Interviewer: The target is PTS sorbitol transporter subunit IIA, from an unclassified Lactobacillus.

Target sequence: MEFKTKITRIGSDALKAEDQMIVLFGTAVTDEIAEVSLGQEFIDPSTQKKFTIEAGDSILIGSKKYLVNYVGRMTQENMRSIGHVNLIFNTTDNHLASAVYLDGEMDPADISLGTIITYAKS

Starting minibinder: NEEEEKELIKKLRKILEKVLKYAEENGVPDEKLEQMREVFDEVVANIDEFSKKKAKVRLWDNLMEVLGLPIQ

Predicted structure:
């Protein structure tokens, strides 16, 4: 089972290559968080409460595929409730509770309004 | 730089105090309130290693972990 979201908002400070981190929310947030985050919306909203993810799965940003190395313990709950996850690239040394750790570099050019993010089972 | 770091710390401290007041009014134990202050102090002590985004994310992540769900 796959889960797909679409990028609906891009904060003015959300896409900096040096951060190697993408912060996603599916709900309204404070201005402070909105500045550093992206909005995402499940293409099929009925699937959100069924969201799952574990190490060995993949995430596609557009067509670019990343292997999931580690999943923080709050990730599934926060994705199911408020569409929140931190995507962390190229490192595992910052173990955030609501995060997915991926095996490659993030490129800000890969992300625009309307970009599809696919959360795919292995 | 030093001026940008001062402004970031000031802004984050205001947010922390609002969150702590909300949490205290809703019966969050002193031990968890203390944990939130300790994470804030860690971020401040290492502020030169944090971007503004990473500092906000670290504090938000700890808030959700301590309180179980995002605050409105």
């Amino acid at each position: 089972m796959e889960f797909k979201t679409k990028i609906t908002r891009i904060g003015s400070d959300a896409l900096k290559a040096e951060d190697q981190m993408i912060v996603l929310f599916g709900t309204a947030v404070t201005d402070e968080i909105a500045e550093v985050s992206l909005g995402q919306e499940f293409i099929d909203p009925s699937t959100q409460k069924k969201f799952t993810i574990e190490a060995g799965d993949s995430i596609l940003i557009g067509s670019k595929k990343y292997l999931v190395n580690y999943v923080g313990r709050m990730t599934q709950e926060n994705m199911r409730s408020i569409g929140h996850v931190n995507l962390i690239f190229n490192t595992t040394d910052n173990h955030l509770a609501s995060a997915v750790y991926l095996d490659g570099e993030m490129d800000p050019a890969d992300i625009s309004l309307g970009t599809i993010i696919t959360y795919a089972k292995s | 730089n030093e001026e940008e770091e001062k402004e970031l710390i000031k802004k984050l401290r205001k947010i922390l105090e609002k969150v702590l007041k909300y949490a205290e009014e809703n019966g969050v134990p002193d031990e968890k309130l203390e944990q939130m202050r300790e994470v804030f102090d860690e971020v401040v002590a290492n502020i030169d290693e944090f971007s503004k985004k990473k500092a906000k994310v670290r504090l938000w992540d700890n808030l959700m972990e301590v309180l179980g769900l995002p605050i409105q």

Every structure and binding outcome discussed here is predicted by computation, and none is measured.

The first step is K53Y. The binder's Lys53, on helix 3, forms a salt bridge with target Asp19, hydrogen-bonds to the backbone of Ala14 and Met21, and lies against Met21 and Val36. What does tyrosine do there?

Designer: It is disfavored by the calculation, and the binder has no reliable placement on the target. A rigid, bulky ring probably fits poorly where a slender, flexible chain lies.

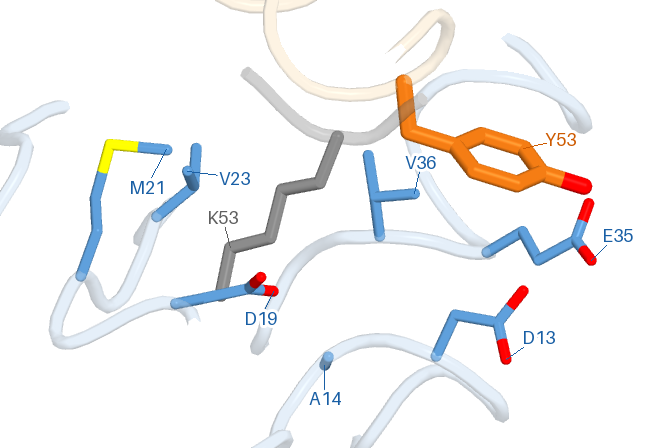
K53Y, with the old side chain in gray, the new one in orange, and target residues including Asp19, Met21 and Val36 in blue. These views use one predicted model apiece and draw its polar contacts as dashes; the description keeps to bonds found in a majority of the models.

Interviewer: Binder Glu65, also on helix 3, forms a salt bridge with the target's Arg73. How does E65Q fare?

Designer: It is predicted to be deleterious, and the docking becomes uncertain. Glutamine keeps roughly the same shape without the charge, which suggests that a negative charge matters opposite Arg73.

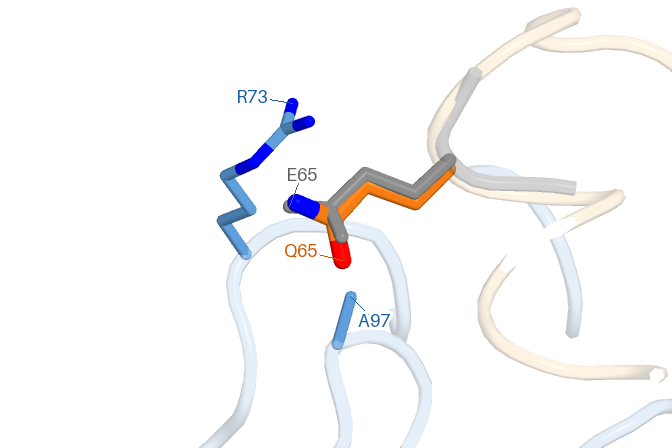
E65Q beside target Arg73 and Ala97.

Interviewer: What about K53L, again replacing the lysine that reaches target Ala14, Asp19, Met21 and Val36?

Designer: The calculation disfavors it too, with no dependable complex. Leucine cannot make lysine's polar bonds, and its shorter, branched shape may be a poor match for the site.

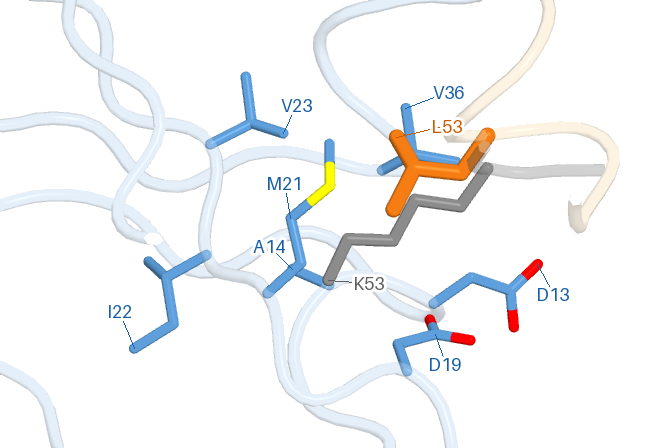
K53L among target Ala14, Asp19, Met21 and Val36.

Interviewer: The binder's Met64, on helix 3, only grazes target Asn78 and His84. What follows from M64S?

Designer: The replacement is predicted to be deleterious, and no clear binding arrangement emerges. Such faint contacts don't explain that, though methionine's bulk may support the binder's own packing.

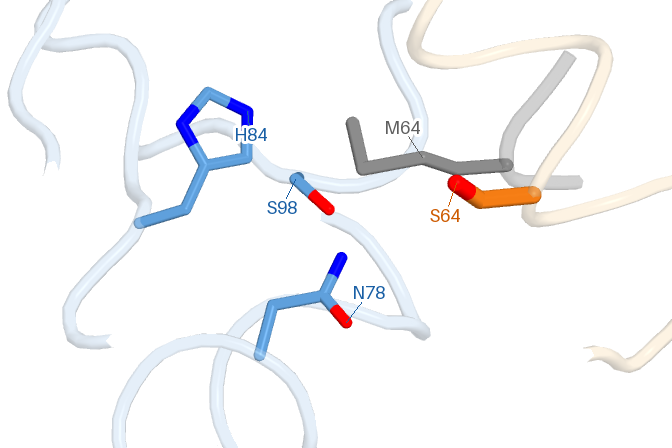
M64S near target Asn78, His84 and Ser98.

Interviewer: K52M replaces a helix 3 lysine that forms a salt bridge with target Glu35. What is the prediction?

Designer: It comes out neutral, so the starting design remains the incumbent, the best so far. Methionine makes no lasting contact with the target, so this salt bridge seems dispensable here.

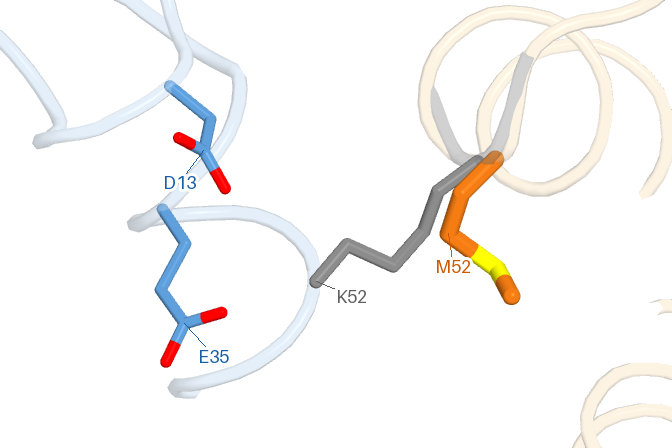
K52M with target Asp13 and Glu35.

Interviewer: And L69N? Leu69, in the loop after the binder's helix 3, just brushes target Glu77 and Asn78.

Designer: The calculation is indifferent, and the replacement is dropped. Binder Asn69 rests against target Ile82, and binder Met64 against target Asn78, but these contacts apparently add little.

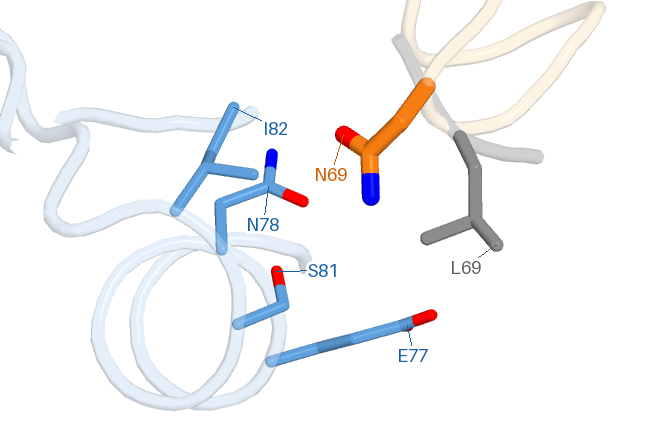
L69N near target Glu77, Asn78, Ser81 and Ile82.

Interviewer: Binder Val57 sits within helix 3, against the target's Met21 and Val23. How does V57P do?

Designer: It is disfavored, and the binder cannot be placed with confidence. Proline lacks the backbone amide hydrogen that a helix uses, so it likely distorts the segment carrying most of the interface.

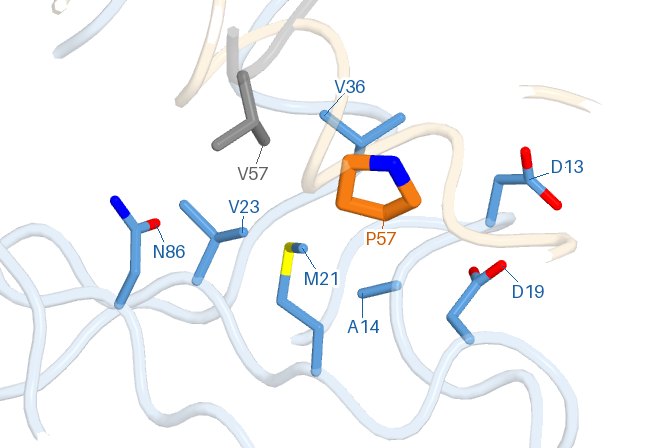
V57P laid onto the earlier design's pose, near target Met21 and Val23.

Interviewer: Binder Lys56, on helix 3, pairs with target Glu35, hydrogen-bonds to the backbone of Glu32 and touches Val36. What does K56L bring?

Designer: It is strongly favored by the calculation and becomes the incumbent. Leucine keeps only the Val36 contact, but the binder's helix 1 engages further: Lys11 forms a salt bridge with target Glu35, Lys14 meets target Glu32, and Ile15 meets target Ile33. Binder Lys54 loses touch with target Met21. A nonpolar side chain probably suits Val36 better, and may free the nearby acids for helix 1.

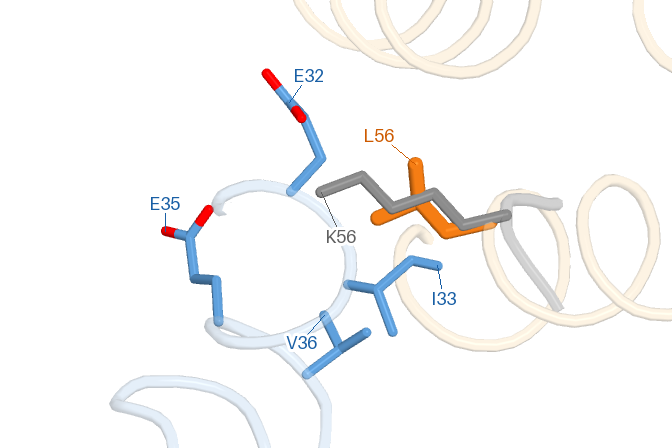
K56L beside target Glu32, Ile33, Glu35 and Val36.

Interviewer: On that incumbent come K53L, P70K and I71V together. Binder Lys53 bonds to target Ala14, Asp19 and Met21. In the binder's tail, Pro70 skims target Glu77, Asn78 and Ser81, and Ile71 skims target Ile82. What happens?

Designer: The set is predicted to be strongly deleterious. Leu53 touches target Asp19, Met21, Val23 and Val36 without the polar bonds. Lys70 lies against target Ser81 and Ile82, Val71 has no stable partner, and binder Lys18 leaves target Thr30. K53L is a suspect, being disfavored alone, but the others may contribute.

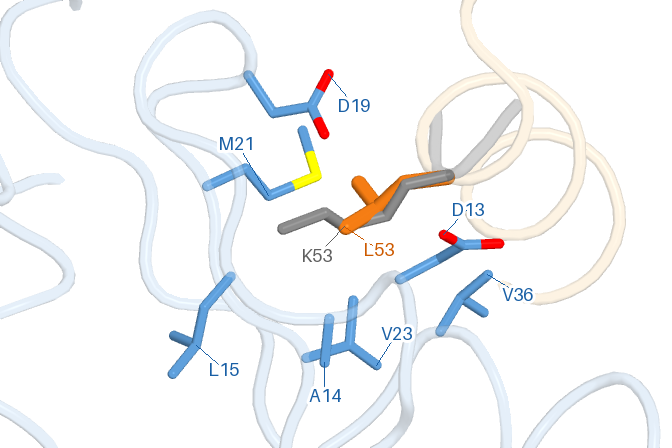
K53L among target Asp19, Met21, Val23 and Val36.

Interviewer: What about L56Q, where the binder's leucine rests on target Val36?

Designer: The calculation strongly disfavors it. Glutamine hydrogen-bonds to the backbone of target Glu32 and gives up Val36. Binder Asp61 trades target Leu96 and Ala97 for hydrogen bonds to His84 and Asn86, and binder Lys54 leaves target Asp19. With both lysine and glutamine far behind leucine, position 56 appears to need a hydrophobic side chain.

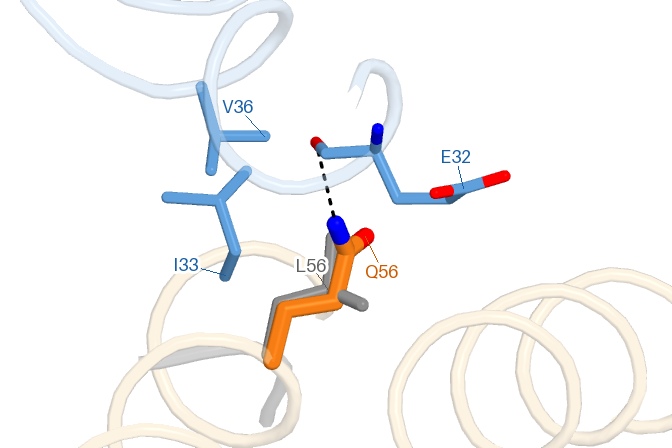
L56Q with target Glu32, Ile33 and Val36.

Interviewer: Binder Lys54, on helix 3, leans on target Asp19. How does K54R compare?

Designer: It is predicted to be neutral, so lysine stays. Arginine hydrogen-bonds to the Asp19 backbone and touches target Met21, but either long, positive side chain seems to serve.

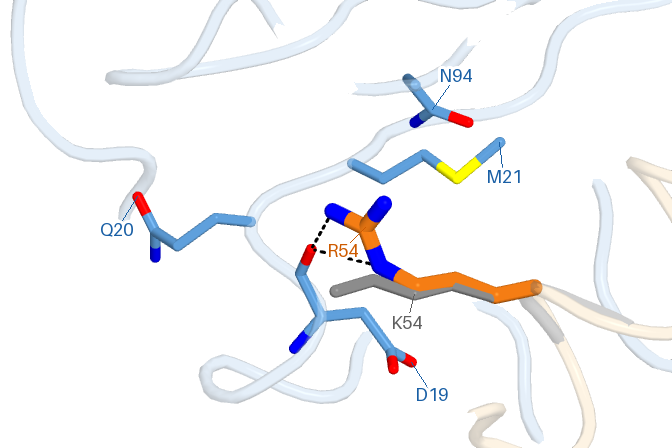
K54R near target Asp19 and Met21.

Interviewer: E65D shortens the binder's glutamate, which lies along target Arg73 and pairs with its charge. What comes of that?

Designer: It is neither favored nor disfavored, and glutamate stays. Aspartate retains the salt bridge and touches target Ala97. Set beside E65Q, this suggests that charge matters more than length.

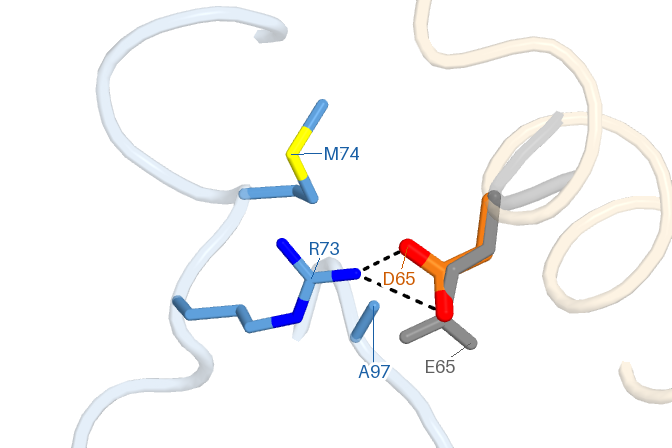
E65D beside target Arg73, Met74 and Ala97.

Interviewer: The binder's Trp60, on helix 3, sits against target Phe25 and Ile33. What does W60Y do?

Designer: It is predicted to be beneficial, and joins K56L in the incumbent. Tyrosine keeps both partners, while binder Lys52 loses contact with target Val36 and binder Lys53 loses its salt bridge to target Asp19. The contacts don't explain the gain; perhaps the smaller ring fits more comfortably.

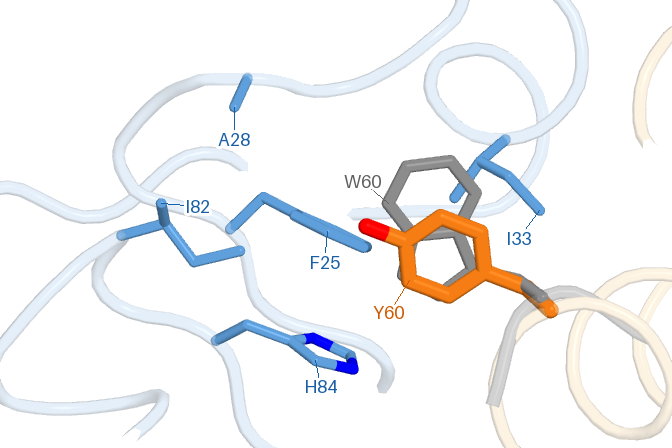
W60Y with target Phe25, Ile33 and His84.

Interviewer: Now K53M, L63S and L67I, all on helix 3. Binder Lys53 still hydrogen-bonds to the target backbone at Ala14 and Met21, whereas binder Leu63 and Leu67 have no consistent target contact. How does the combination fare?

Designer: The calculation favors it, and all three enter the incumbent. Met53 nestles among target Ala14, Asp19, Met21, Val23 and Val36, while binder Ser63 and Ile67 still lack a steady partner. Binder Lys52 regains Val36, binder Lys54 gains Met21 and the Asp19 backbone, and binder Asp61 leaves target Leu96 and Ala97. Methionine is unbranched and flexible like lysine, so it may fit where leucine and tyrosine struggle, but its share of the gain isn't isolated.

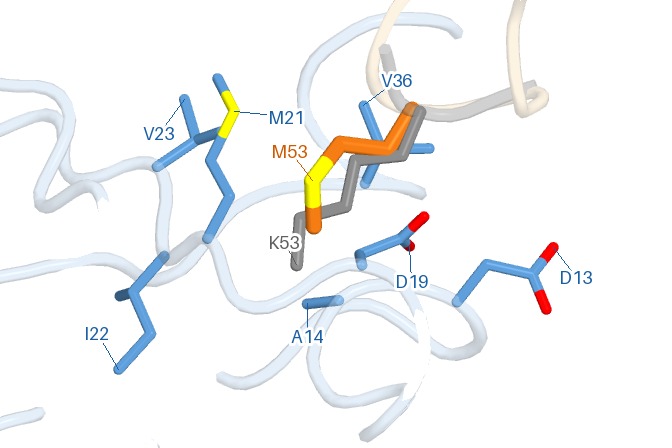
K53M among target Ala14, Asp19, Met21, Val23 and Val36.

Interviewer: What about K11L, K54L and D61T together? Binder Lys11 touches target Glu32 and pairs with Glu35, binder Lys54 contacts target Asp19 and Met21, and binder Asp61 hydrogen-bonds to target His84 and Asn86.

Designer: They are strongly disfavored, leaving no trustworthy model of the complex. Disturbing polar contacts on both helices at once is a plausible cause, though no single replacement can be blamed.

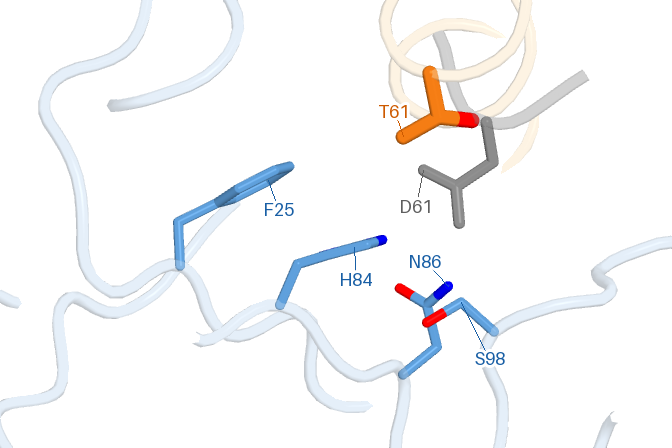
D61T near target Phe25, His84, Asn86 and Ser98.

Interviewer: V57I enlarges the binder's valine that lies on target Met21 and Val23. What is the effect?

Designer: The prediction is neutral, and valine stays. Isoleucine keeps those contacts and also reaches target Ile33 and Val36. There seems to be room for an extra carbon, but little to gain from it.

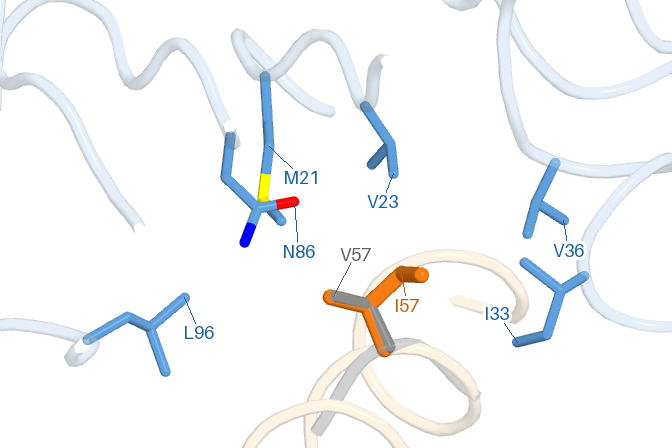
V57I among target Met21, Val23, Ile33 and Val36.

Interviewer: Consider K52A, Y60W and E65H. Binder Lys52 pairs with target Asp13 and Glu35, binder Tyr60 touches target Phe25 and Ile33, and binder Glu65 pairs with target Arg73 while touching Met74 and Ala97. What results?

Designer: This step is predicted to be strongly deleterious, with no well-defined binding mode. It removes salt bridges at two positions and reverses a favored replacement. Earlier steps cast suspicion on losing the acid and restoring tryptophan, but the effects can't be separated.

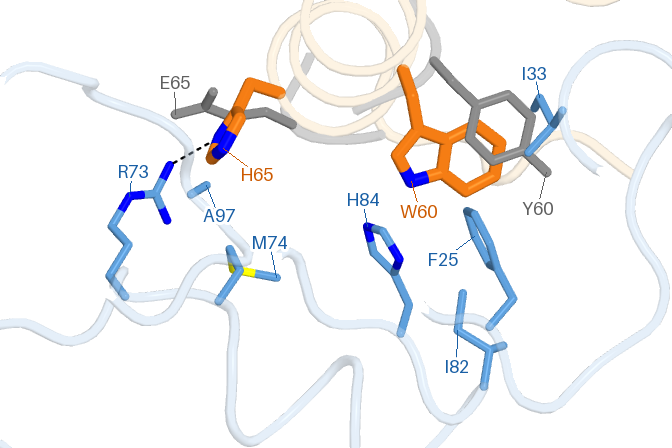
Y60W and E65H with target Phe25, Ile33, Arg73 and Ala97.

Interviewer: And K52Y alone, replacing the lysine that bridges target Asp13 and Glu35 and touches Val36?

Designer: It is disfavored by the calculation. Tyrosine hydrogen-bonds to Glu35 and keeps Val36, but the salt bridges go, and binder Met53 loses target Ala14. Since methionine is neutral here in the starting design, charge may not be the whole story; the ring's bulk could disturb its neighbor.

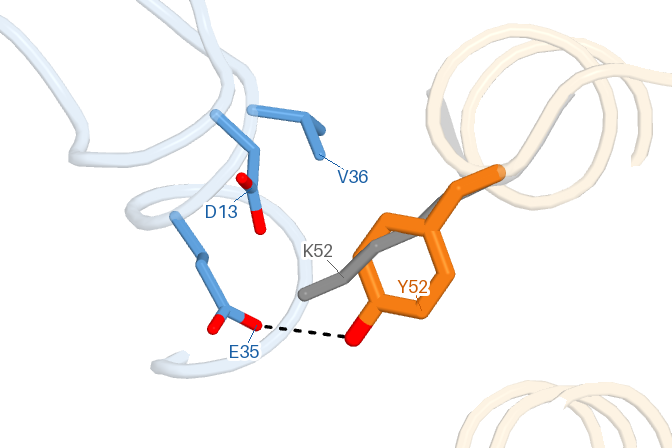
K52Y beside target Asp13, Glu35 and Val36.

Interviewer: How about L56K, E65T and I71R? Binder Leu56 rests on target Val36, binder Glu65 pairs with target Arg73, and binder Ile71 grazes target Ile82.

Designer: The calculation strongly disfavors the trio, and the binder's position becomes uncertain. Losing both the hydrophobic residue at 56 and the acid at 65 is a likely explanation, while the arginine's role is unknown.

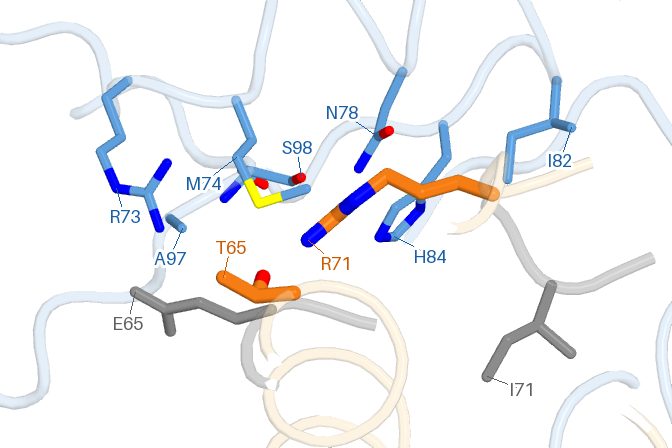
E65T and I71R laid onto the earlier design's pose, near target Arg73, Ile82 and Ala97.

Interviewer: Which design is best overall?

Designer: The incumbent carrying K53M, K56L, W60Y, L63S and L67I. It is strongly favored over the start, and its interface is predicted with confidence.

Final sequence: NEEEEKELIKKLRKILEKVLKYAEENGVPDEKLEQMREVFDEVVANIDEFSKMKALVRLYDNSMEVIGLPIQ

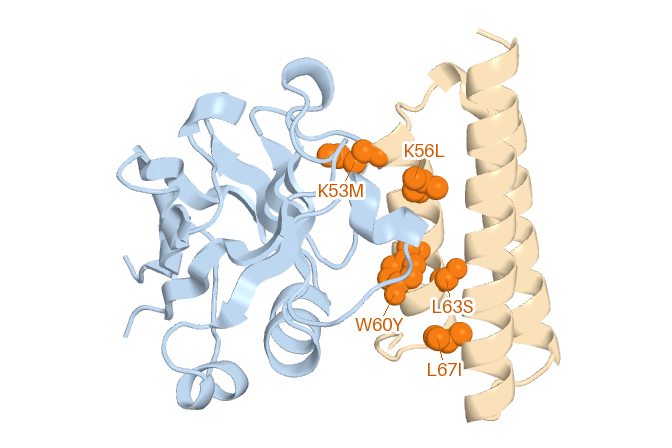
The final complex, with the target in pale blue, the binder in pale orange, and side chains that differ from the start as orange spheres.

Interviewer: What does this target want from a binder?

Designer: The predictions favor a largely hydrophobic face on helix 3. That means leucine at 56 against target Val36, valine or isoleucine at 57 against target Met21 and Val23, and tyrosine in preference to tryptophan at 60 against target Phe25 and Ile33. Position 53 seems to suit a long, unbranched chain, though methionine is favored only as part of a combination.

Around that face, they favor an acid at 65 opposite target Arg73. The best model also sets binder Asp61 against target His84 and Asn86, and binder lysines 11, 18 and 52 against the target's acidic Asp13, Glu32 and Glu35, although their individual worth is less certain.

The calculations argue against lysine or glutamine at 56, proline at 57, leucine or tyrosine at 53, tyrosine at 52, serine at 64, and loss of the negative charge at 65.